Scientist: The target is restriction endonuclease subunit R from Cyanophyceae: MKNWYYLLGKASEGQVKALTTFPLLELARFYSYPIQINVEEGIDEIEIADEDKIITGRFDIVAVDRARPTVNDVPFWILVIESKECGVEIRQALPQLLTYAYDSLKCQPSVWGLATNGLQHLFVLVEQADPPTYQLLPELHLLEPERSIRLLQVLKAIGKQHFAAT

The starting design is a 67-residue minibinder: SNYNSPEELISELRALLKKRREEAKKLGDEETDELDILVLQKMIEYVKEFFKMVIGEKNLEEYIASL

This is the structural model for those sequences.
């Protein structure tokens, strides 16, 4: 009985997000101007069905900066979040997260990403280069006392990076 | 955490959120960092209660110990 992903995966994904990811964003002040939270929008507008080149996918969350002018009608991306259920190890979300983050580099030099299953959190900084590069922060866990505070601090720092530019 | 019921935990969390919102209005968002940590701690207590219902207290305790 030590397959923690199997056991934790019994939790409803929606319930977990409501108790973890969304409250964390609120505490980190992501619901206040100039930050706008977009859910299931813009990021996954490309639909590719199987065998017909349309695959319907859902991206979870993008935080954008409303105080900056757009570049080619694309807002500045503060943080891109790929959320999975607790039954999924968060490194499995990295390819999808990086795909979304790389697309934003057409219009900005770097972007932060977060892969999470509600408990585990993996931050990535993606930077334009030839080829593009990324750096992972150490994994943070909501239920680990010191690392849960660090999780909130990292979120706050990411959200504040744009206030200093203005 | 020592509480007698889920209702008490939710009530404490709502009180902290109300206090945080009031202080943010008076002093600015950056002045609530200490309250943010208290709110985070109560949120984590509620998350643990949720997972106790999903996987059981013993499994949750073992999971947390493994982190």
């Amino acid at each position: 009985m030590k397959n923690w992903y199997y056991l934790l995966g019994k939790a409803s994904e929606g319930q977990v997000k409501a108790l973890t990811t969304f409250p964390l964003l609120e505490l980190a002040r992501f619901y206040s101007y100039p930050i706008q939270i977009n859910v299931e929008e813009g990021i996954d507008e490309i639909e590719i069905a199987d065998e017909d080149k349309i695959i319907t996918g859902r991206f979870d969350i993008v935080a954008v900066d409303r105080a900056r002018p757009t570049v080619n009608d694309v807002p500045f991306w503060i943080l891109v979040i790929e959320s999975k259920e607790c039954g999924v190890e968060i490194r499995q979300a990295l390819p999808q997260l990086l795909t979304y983050a790389y697309d934003s580099l057409k219009c900005q030099p770097s972007v932060w990403g977060l892969a999470t299953n509600g408990l585990q959190h993996l931050f990535v900084l993606v930077e334009q280069a030839d080829p593009p590069t990324y750096q992972l922060l150490p994994e943070l866990h909501l239920l680990e006392p010191e690392r849960s505070i660090r999780l909130l601090q990292v979120l706050k720092a990411i959200g504040k990076q744009h206030f200093a530019a203005t | 955490s020592n509480y007698n019921s889920p209702e008490e935990l939710i009530s404490e969390l709502r009180a902290l959120l109300k206090k945080r919102r009031e202080e943010a209005k008076k002093l600015g968002d950056e002045e609530t960092d200490e309250l943010d940590i208290l709110v985070l701690q109560k949120m984590i207590e509620y998350v643990k209660e949720f997972f106790k219902m999903v996987i059981g207290e013993k499994n949750l305790e073992e999971y947390i110990a493994s982190l």

How does it sit on the target?

Colleague: The structures and binding effects are plausible, but all are computed rather than measured. The binder's second helix supplies most of the interface. Near its beginning, D33 and D36 form salt bridges with target K156, and D36 also pairs with target R29. Binder L40, M43, I44, V47, F50 and F51 then follow a largely nonpolar surface. On the third helix, Y63 rests against target W4, L8 and H141.

Scientist: What happens with E30→W and Y46→F in the binder?

Colleague: Predicted binding is about the same. In the loop, E30 only grazes target K160, whereas tryptophan lies against target R29, K160 and F163. On the second helix, Y46 touches target L19, but phenylalanine has no steady partner. Gains and losses may offset each other, and the starting design remains the running best.

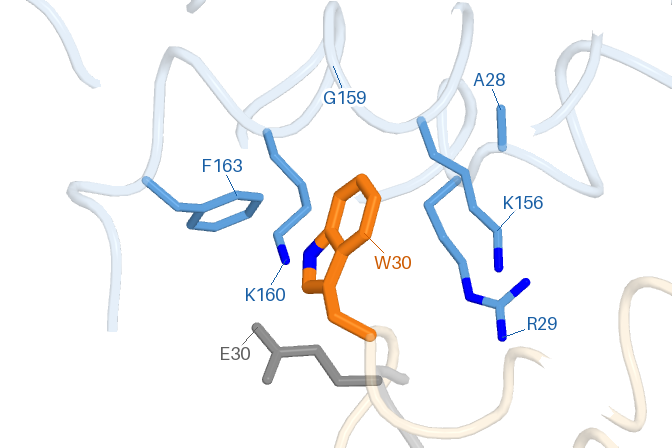
Binder E30→W near target R29, K160 and F163, with the old side chain gray, the new one orange and target residues blue. In every panel, a dashed line is a polar contact in that particular model; some don't hold up in repeat predictions, and the text doesn't count them.

Scientist: How about L40→I with Y63→H?

Colleague: That pair is predicted to impair binding severely. Binder L40 reaches target L27, S148, I149 and L152, while isoleucine keeps only I149. Histidine loses Y63's contacts, including a hydrogen bond to target H141, and the binder sits differently. Altered branching and a smaller ring could both spoil the fit, but their effects aren't separated.

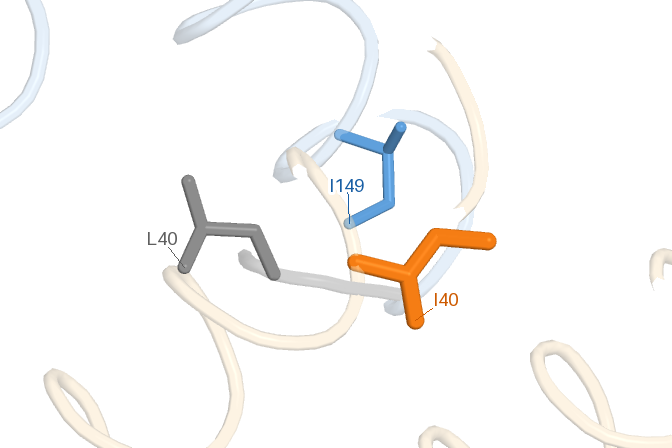
Binder L40→I in an overlay with target I149.

Scientist: And I64→M, on the third helix?

Colleague: It leaves predicted binding essentially unchanged. Both side chains touch target L143, suggesting that either nonpolar shape serves here. The mutation isn't kept.

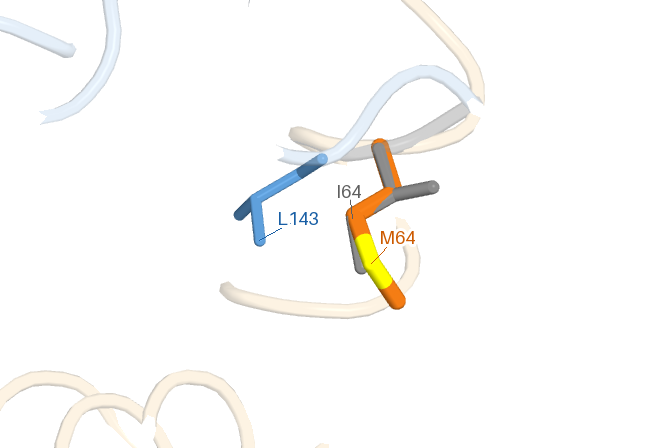
Binder I64→M beside target L143.

Scientist: What do R20→K and L60→I do together?

Colleague: They are predicted to improve binding, and this candidate becomes the running best. On the first helix, lysine still touches target L27, losing arginine's hydrogen bond to that backbone but also its proximity to the positive target R29. On the third helix, L60 brushes target L143, while isoleucine has no steady contact. Elsewhere, binder E7 gains a hydrogen bond to target Q15 and binder I10 meets target Q15 and A18, though binder D29 lets go of target R29. This comparison alone can't credit either mutation.

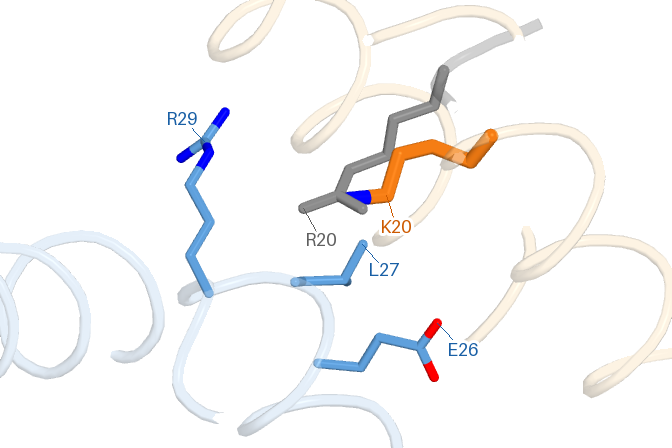
Binder R20→K with target E26, L27 and R29.

Scientist: From there, what does D36→R do?

Colleague: It is predicted to impair binding greatly. The second-helix aspartate touches target L27 and forms salt bridges with target R29 and K156. With arginine, the binder can't be placed reliably, probably because a positive side chain now faces two positive partners.

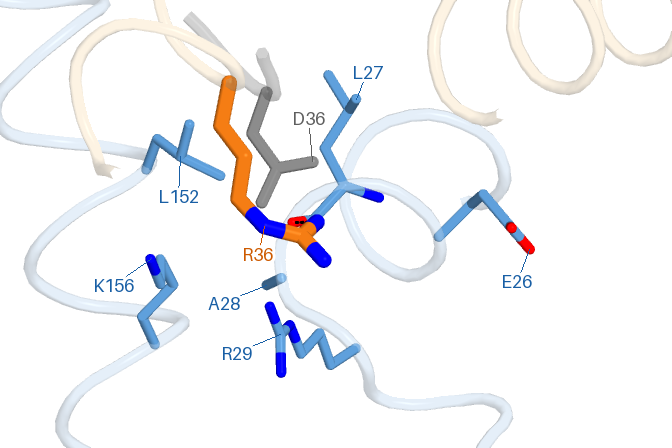
Binder D36→R among target L27, R29, L152 and K156.

Scientist: And D36→N?

Colleague: This too is predicted to impair binding severely. Asparagine only skims target L27, L152 and K156, without the salt bridges. The binder shifts, and its first helix loses contacts with target Q15 and L19. Since asparagine is similar in size but neutral, both mutations point to the negative charge as what matters. D36 stays.

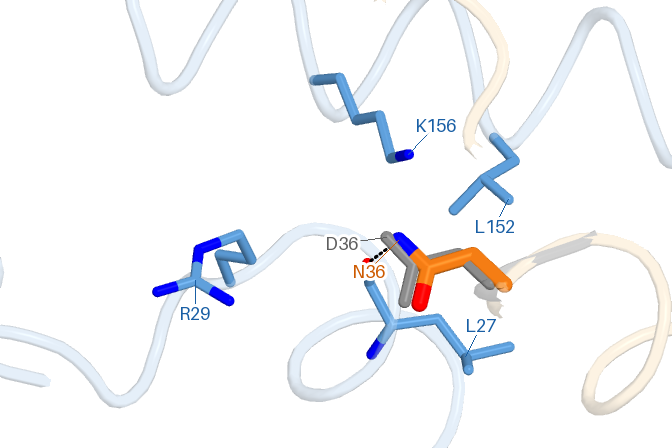
Binder D36→N with target L27, R29, L152 and K156.

Scientist: What about L17→I with D33→S?

Colleague: Together they are predicted to impair binding sharply. In the running best, first-helix L17 lies against target P23, E26 and L27, while D33 pairs with target R29 and K156. The candidate has no dependable bound arrangement. Serine removes a complementary charge and isoleucine changes the packing shape, so either could be responsible.

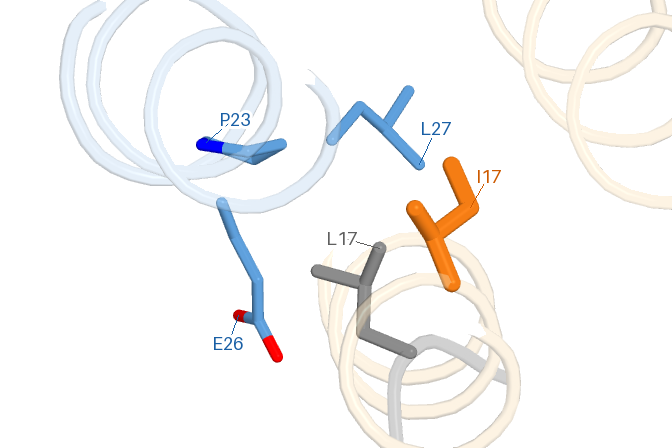
Binder L17→I in an overlay with target P23, E26 and L27.

Scientist: How does F51→R fare?

Colleague: Predicted binding is heavily impaired. Late in the second helix, F51 nestles among target L8, C86 and L119, and with arginine no convincing complex emerges. That nonpolar patch probably offers little compensation for burying a charge.

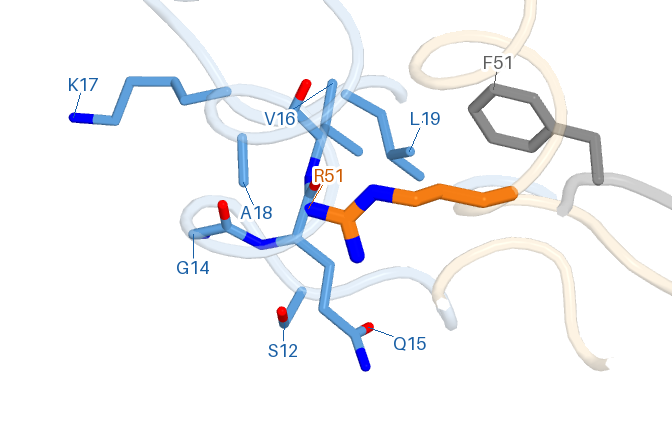
Binder F51→R in an overlay with target residues including Q15, V16, A18 and L19.

Scientist: And L13→E, on the first helix?

Colleague: It is predicted to impair binding. Leucine covers target L19 and P23, whereas glutamate finds no lasting contact, plausibly because its charge favors water. The binder shifts, gaining contacts through Y46, F51 and N59 while its first helix loses contacts with target Q15 and A18. Leucine is retained.

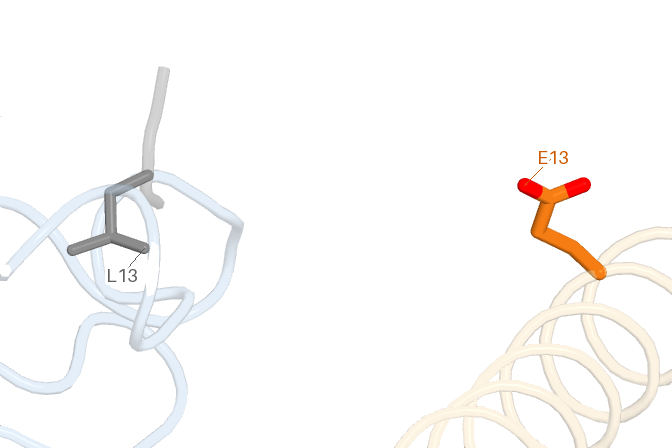
Binder L13→E in an overlay, with no target residue near enough to draw.

Scientist: What does K20→R do?

Colleague: Restoring arginine is predicted to improve binding, giving a new running best. Both residues touch target L27, and arginine again approaches the like-charged target R29, so the local contacts don't explain the gain. Farther away, binder F50, F51 and N59 gain contacts with target V16, A11 and K2, respectively, while binder I55 and Y63 lose target L8 and L119. Only L60→I now distinguishes this design from the start.

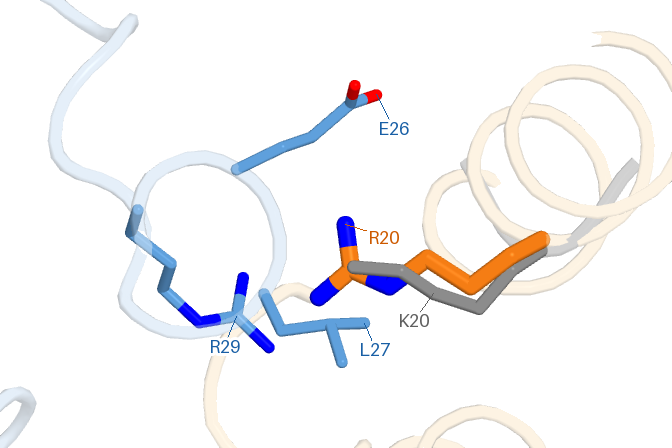
Binder K20→R with target E26, L27 and R29.

Scientist: How about M43→L and I44→V, midway along the second helix?

Colleague: Little changes in predicted binding. Leucine keeps methionine's contacts with target P23 and L24 but loses L142, which valine still touches as isoleucine does. Binder D33 gains a salt bridge with target R29. This stretch appears to tolerate shorter nonpolar side chains, though neither mutation is carried forward.

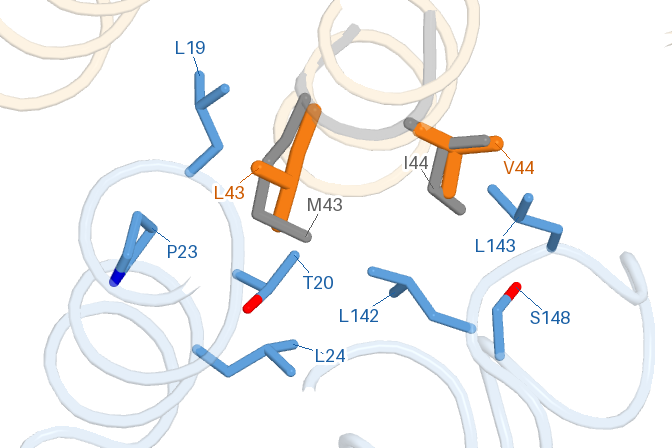
Binder M43→L and I44→V near target P23, L24 and L142.

Scientist: And I44→M alone?

Colleague: Binding is predicted to hold level. Methionine trades isoleucine's contact with target L142 for target L143 and S148, apparently an even exchange. The running best keeps I44.

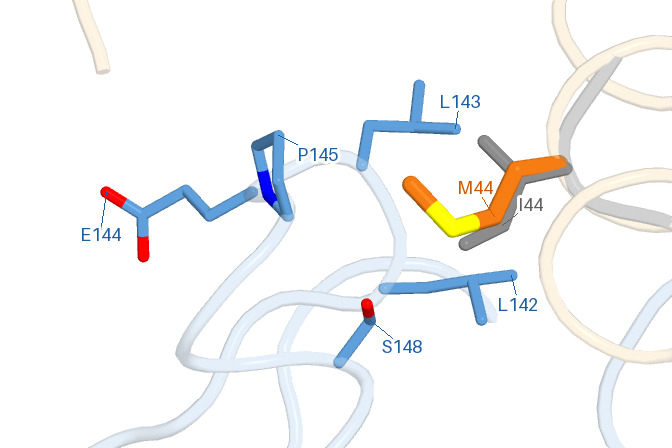
Binder I44→M near target L142, L143 and S148.

Scientist: What comes of L13→I with Y63→P?

Colleague: The combination is predicted to impair binding. Isoleucine preserves leucine's contacts with target L19 and P23. Proline loses tyrosine's packing against target W4, L8 and H141, along with the hydrogen bond, and may distort the third helix. That makes Y63→P the likelier cause, although it isn't tested alone.

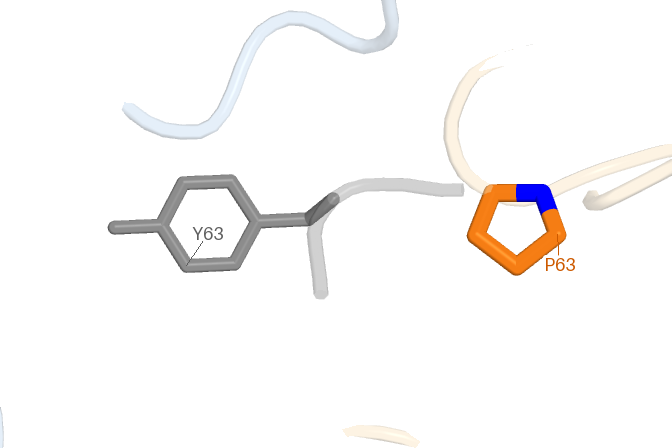
Binder Y63→P in an overlay, with no target residue within drawing range.

Scientist: What about F51→Y?

Colleague: No clear change in binding is predicted, so F51 stays. Tyrosine keeps contact with target L8, A11 and L119 but loses C86, while binder D33 and V47 gain target R29 and L142, respectively. Set beside the arginine result, this suggests that the patch suits an uncharged aromatic ring.

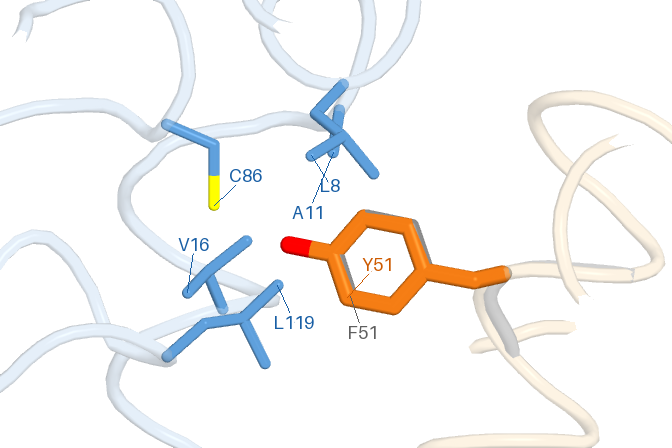
Binder F51→Y among target L8, A11, V16, C86 and L119.

Scientist: And I10→P with R20→I?

Colleague: These are predicted to impair binding drastically. Binder I10 touches target Q15, A18 and L19, and proline holds none of them. Binder position 20 moves from target L27 to W112 as the complex rearranges, and binder P6, L13 and L17 also lose contacts. Proline lacks a backbone hydrogen-bond donor and may disrupt the first helix, but R20→I could contribute.

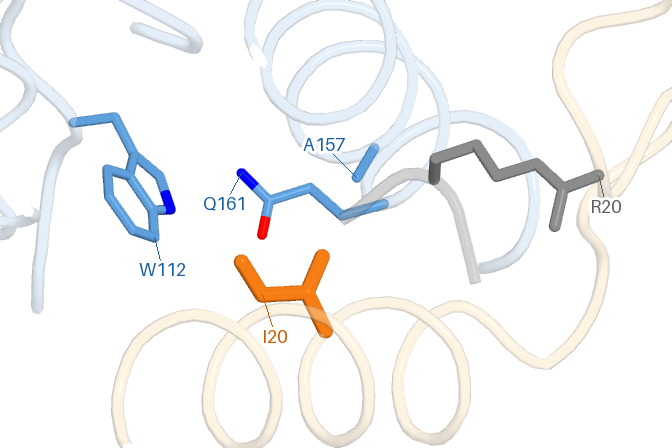
Binder R20→I in an overlay with target W112, A157 and Q161.

Scientist: How do D29→E and T32→I fare?

Colleague: Predicted binding stays much as it is. The loop's D29 only brushes target R29, while the longer glutamate forms a salt bridge with target K160. On the second helix, isoleucine gives up T32's hydrogen bond to target R29. The two effects may cancel, and neither mutation is kept.

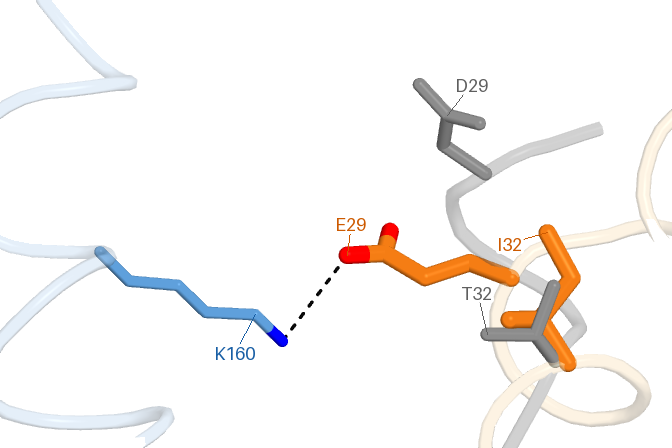
Binder D29→E and T32→I in an overlay with target K160.

Scientist: What about R20→K with L40→N?

Colleague: They are predicted to impair binding by a wide margin. Binder R20 touches target L27, and binder L40 sits among target L27, S148, I149 and L152, but this candidate has no reliable placement. The earlier K20 design differs from it only at position 40 and does dock, which implicates L40→N. A polar amide probably suits this mostly nonpolar pocket poorly.

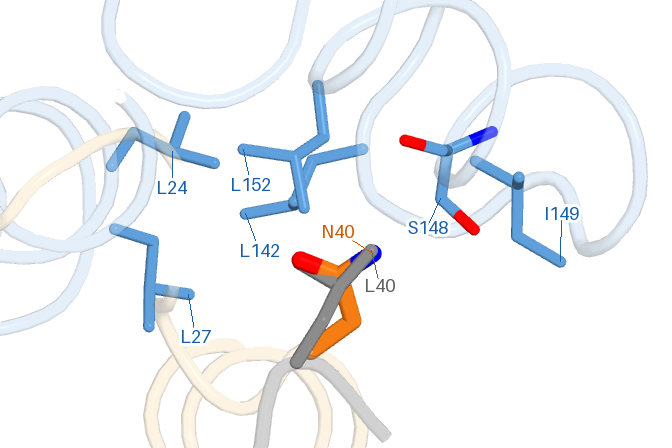
Binder L40→N in an overlay with target L27, S148, I149 and L152.

Scientist: Which design is best overall?

Colleague: The one carrying L60→I alone: SNYNSPEELISELRALLKKRREEAKKLGDEETDELDILVLQKMIEYVKEFFKMVIGEKNIEEYIASL

Its modelled interface is confident, and that single mutation is predicted to improve binding greatly over the start. I60 has no steady target contact, so direct contacts don't explain why. It may adjust how the helices settle, since binder P6, I10, L13, L17 and R21 now all engage the target.

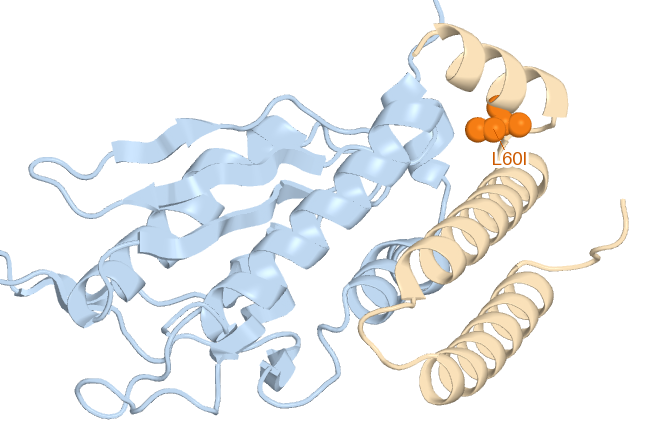
The whole final complex, with the target pale blue, the binder pale orange and the L60→I side chain as orange spheres.

Scientist: So what does this target want from a binder?

Colleague: The predictions favor a long nonpolar face on the second helix with an acidic end. Binder D36 should stay negative opposite target K156 and R29, supported by D33, whose evidence comes from a paired mutation. Leucine is favored at binder position 40, against target L27, I149 and L152, and phenylalanine or tyrosine at 51, against target L8, A11 and L119.

On the flanking helices, they favor a nonpolar residue at 13, arginine over lysine at 20, isoleucine over leucine at 60, and probably tyrosine at 63, beside target W4 and H141. Binder positions 43, 44 and 64 accept the other nonpolar side chains tried, and new contacts from the loop bring no clear predicted gain in the pairs tested.

They argue against neutralizing or reversing the charge at binder position 36, putting charged or strongly polar groups at 13, 40 or 51, and, less certainly, placing proline in the contacting helices.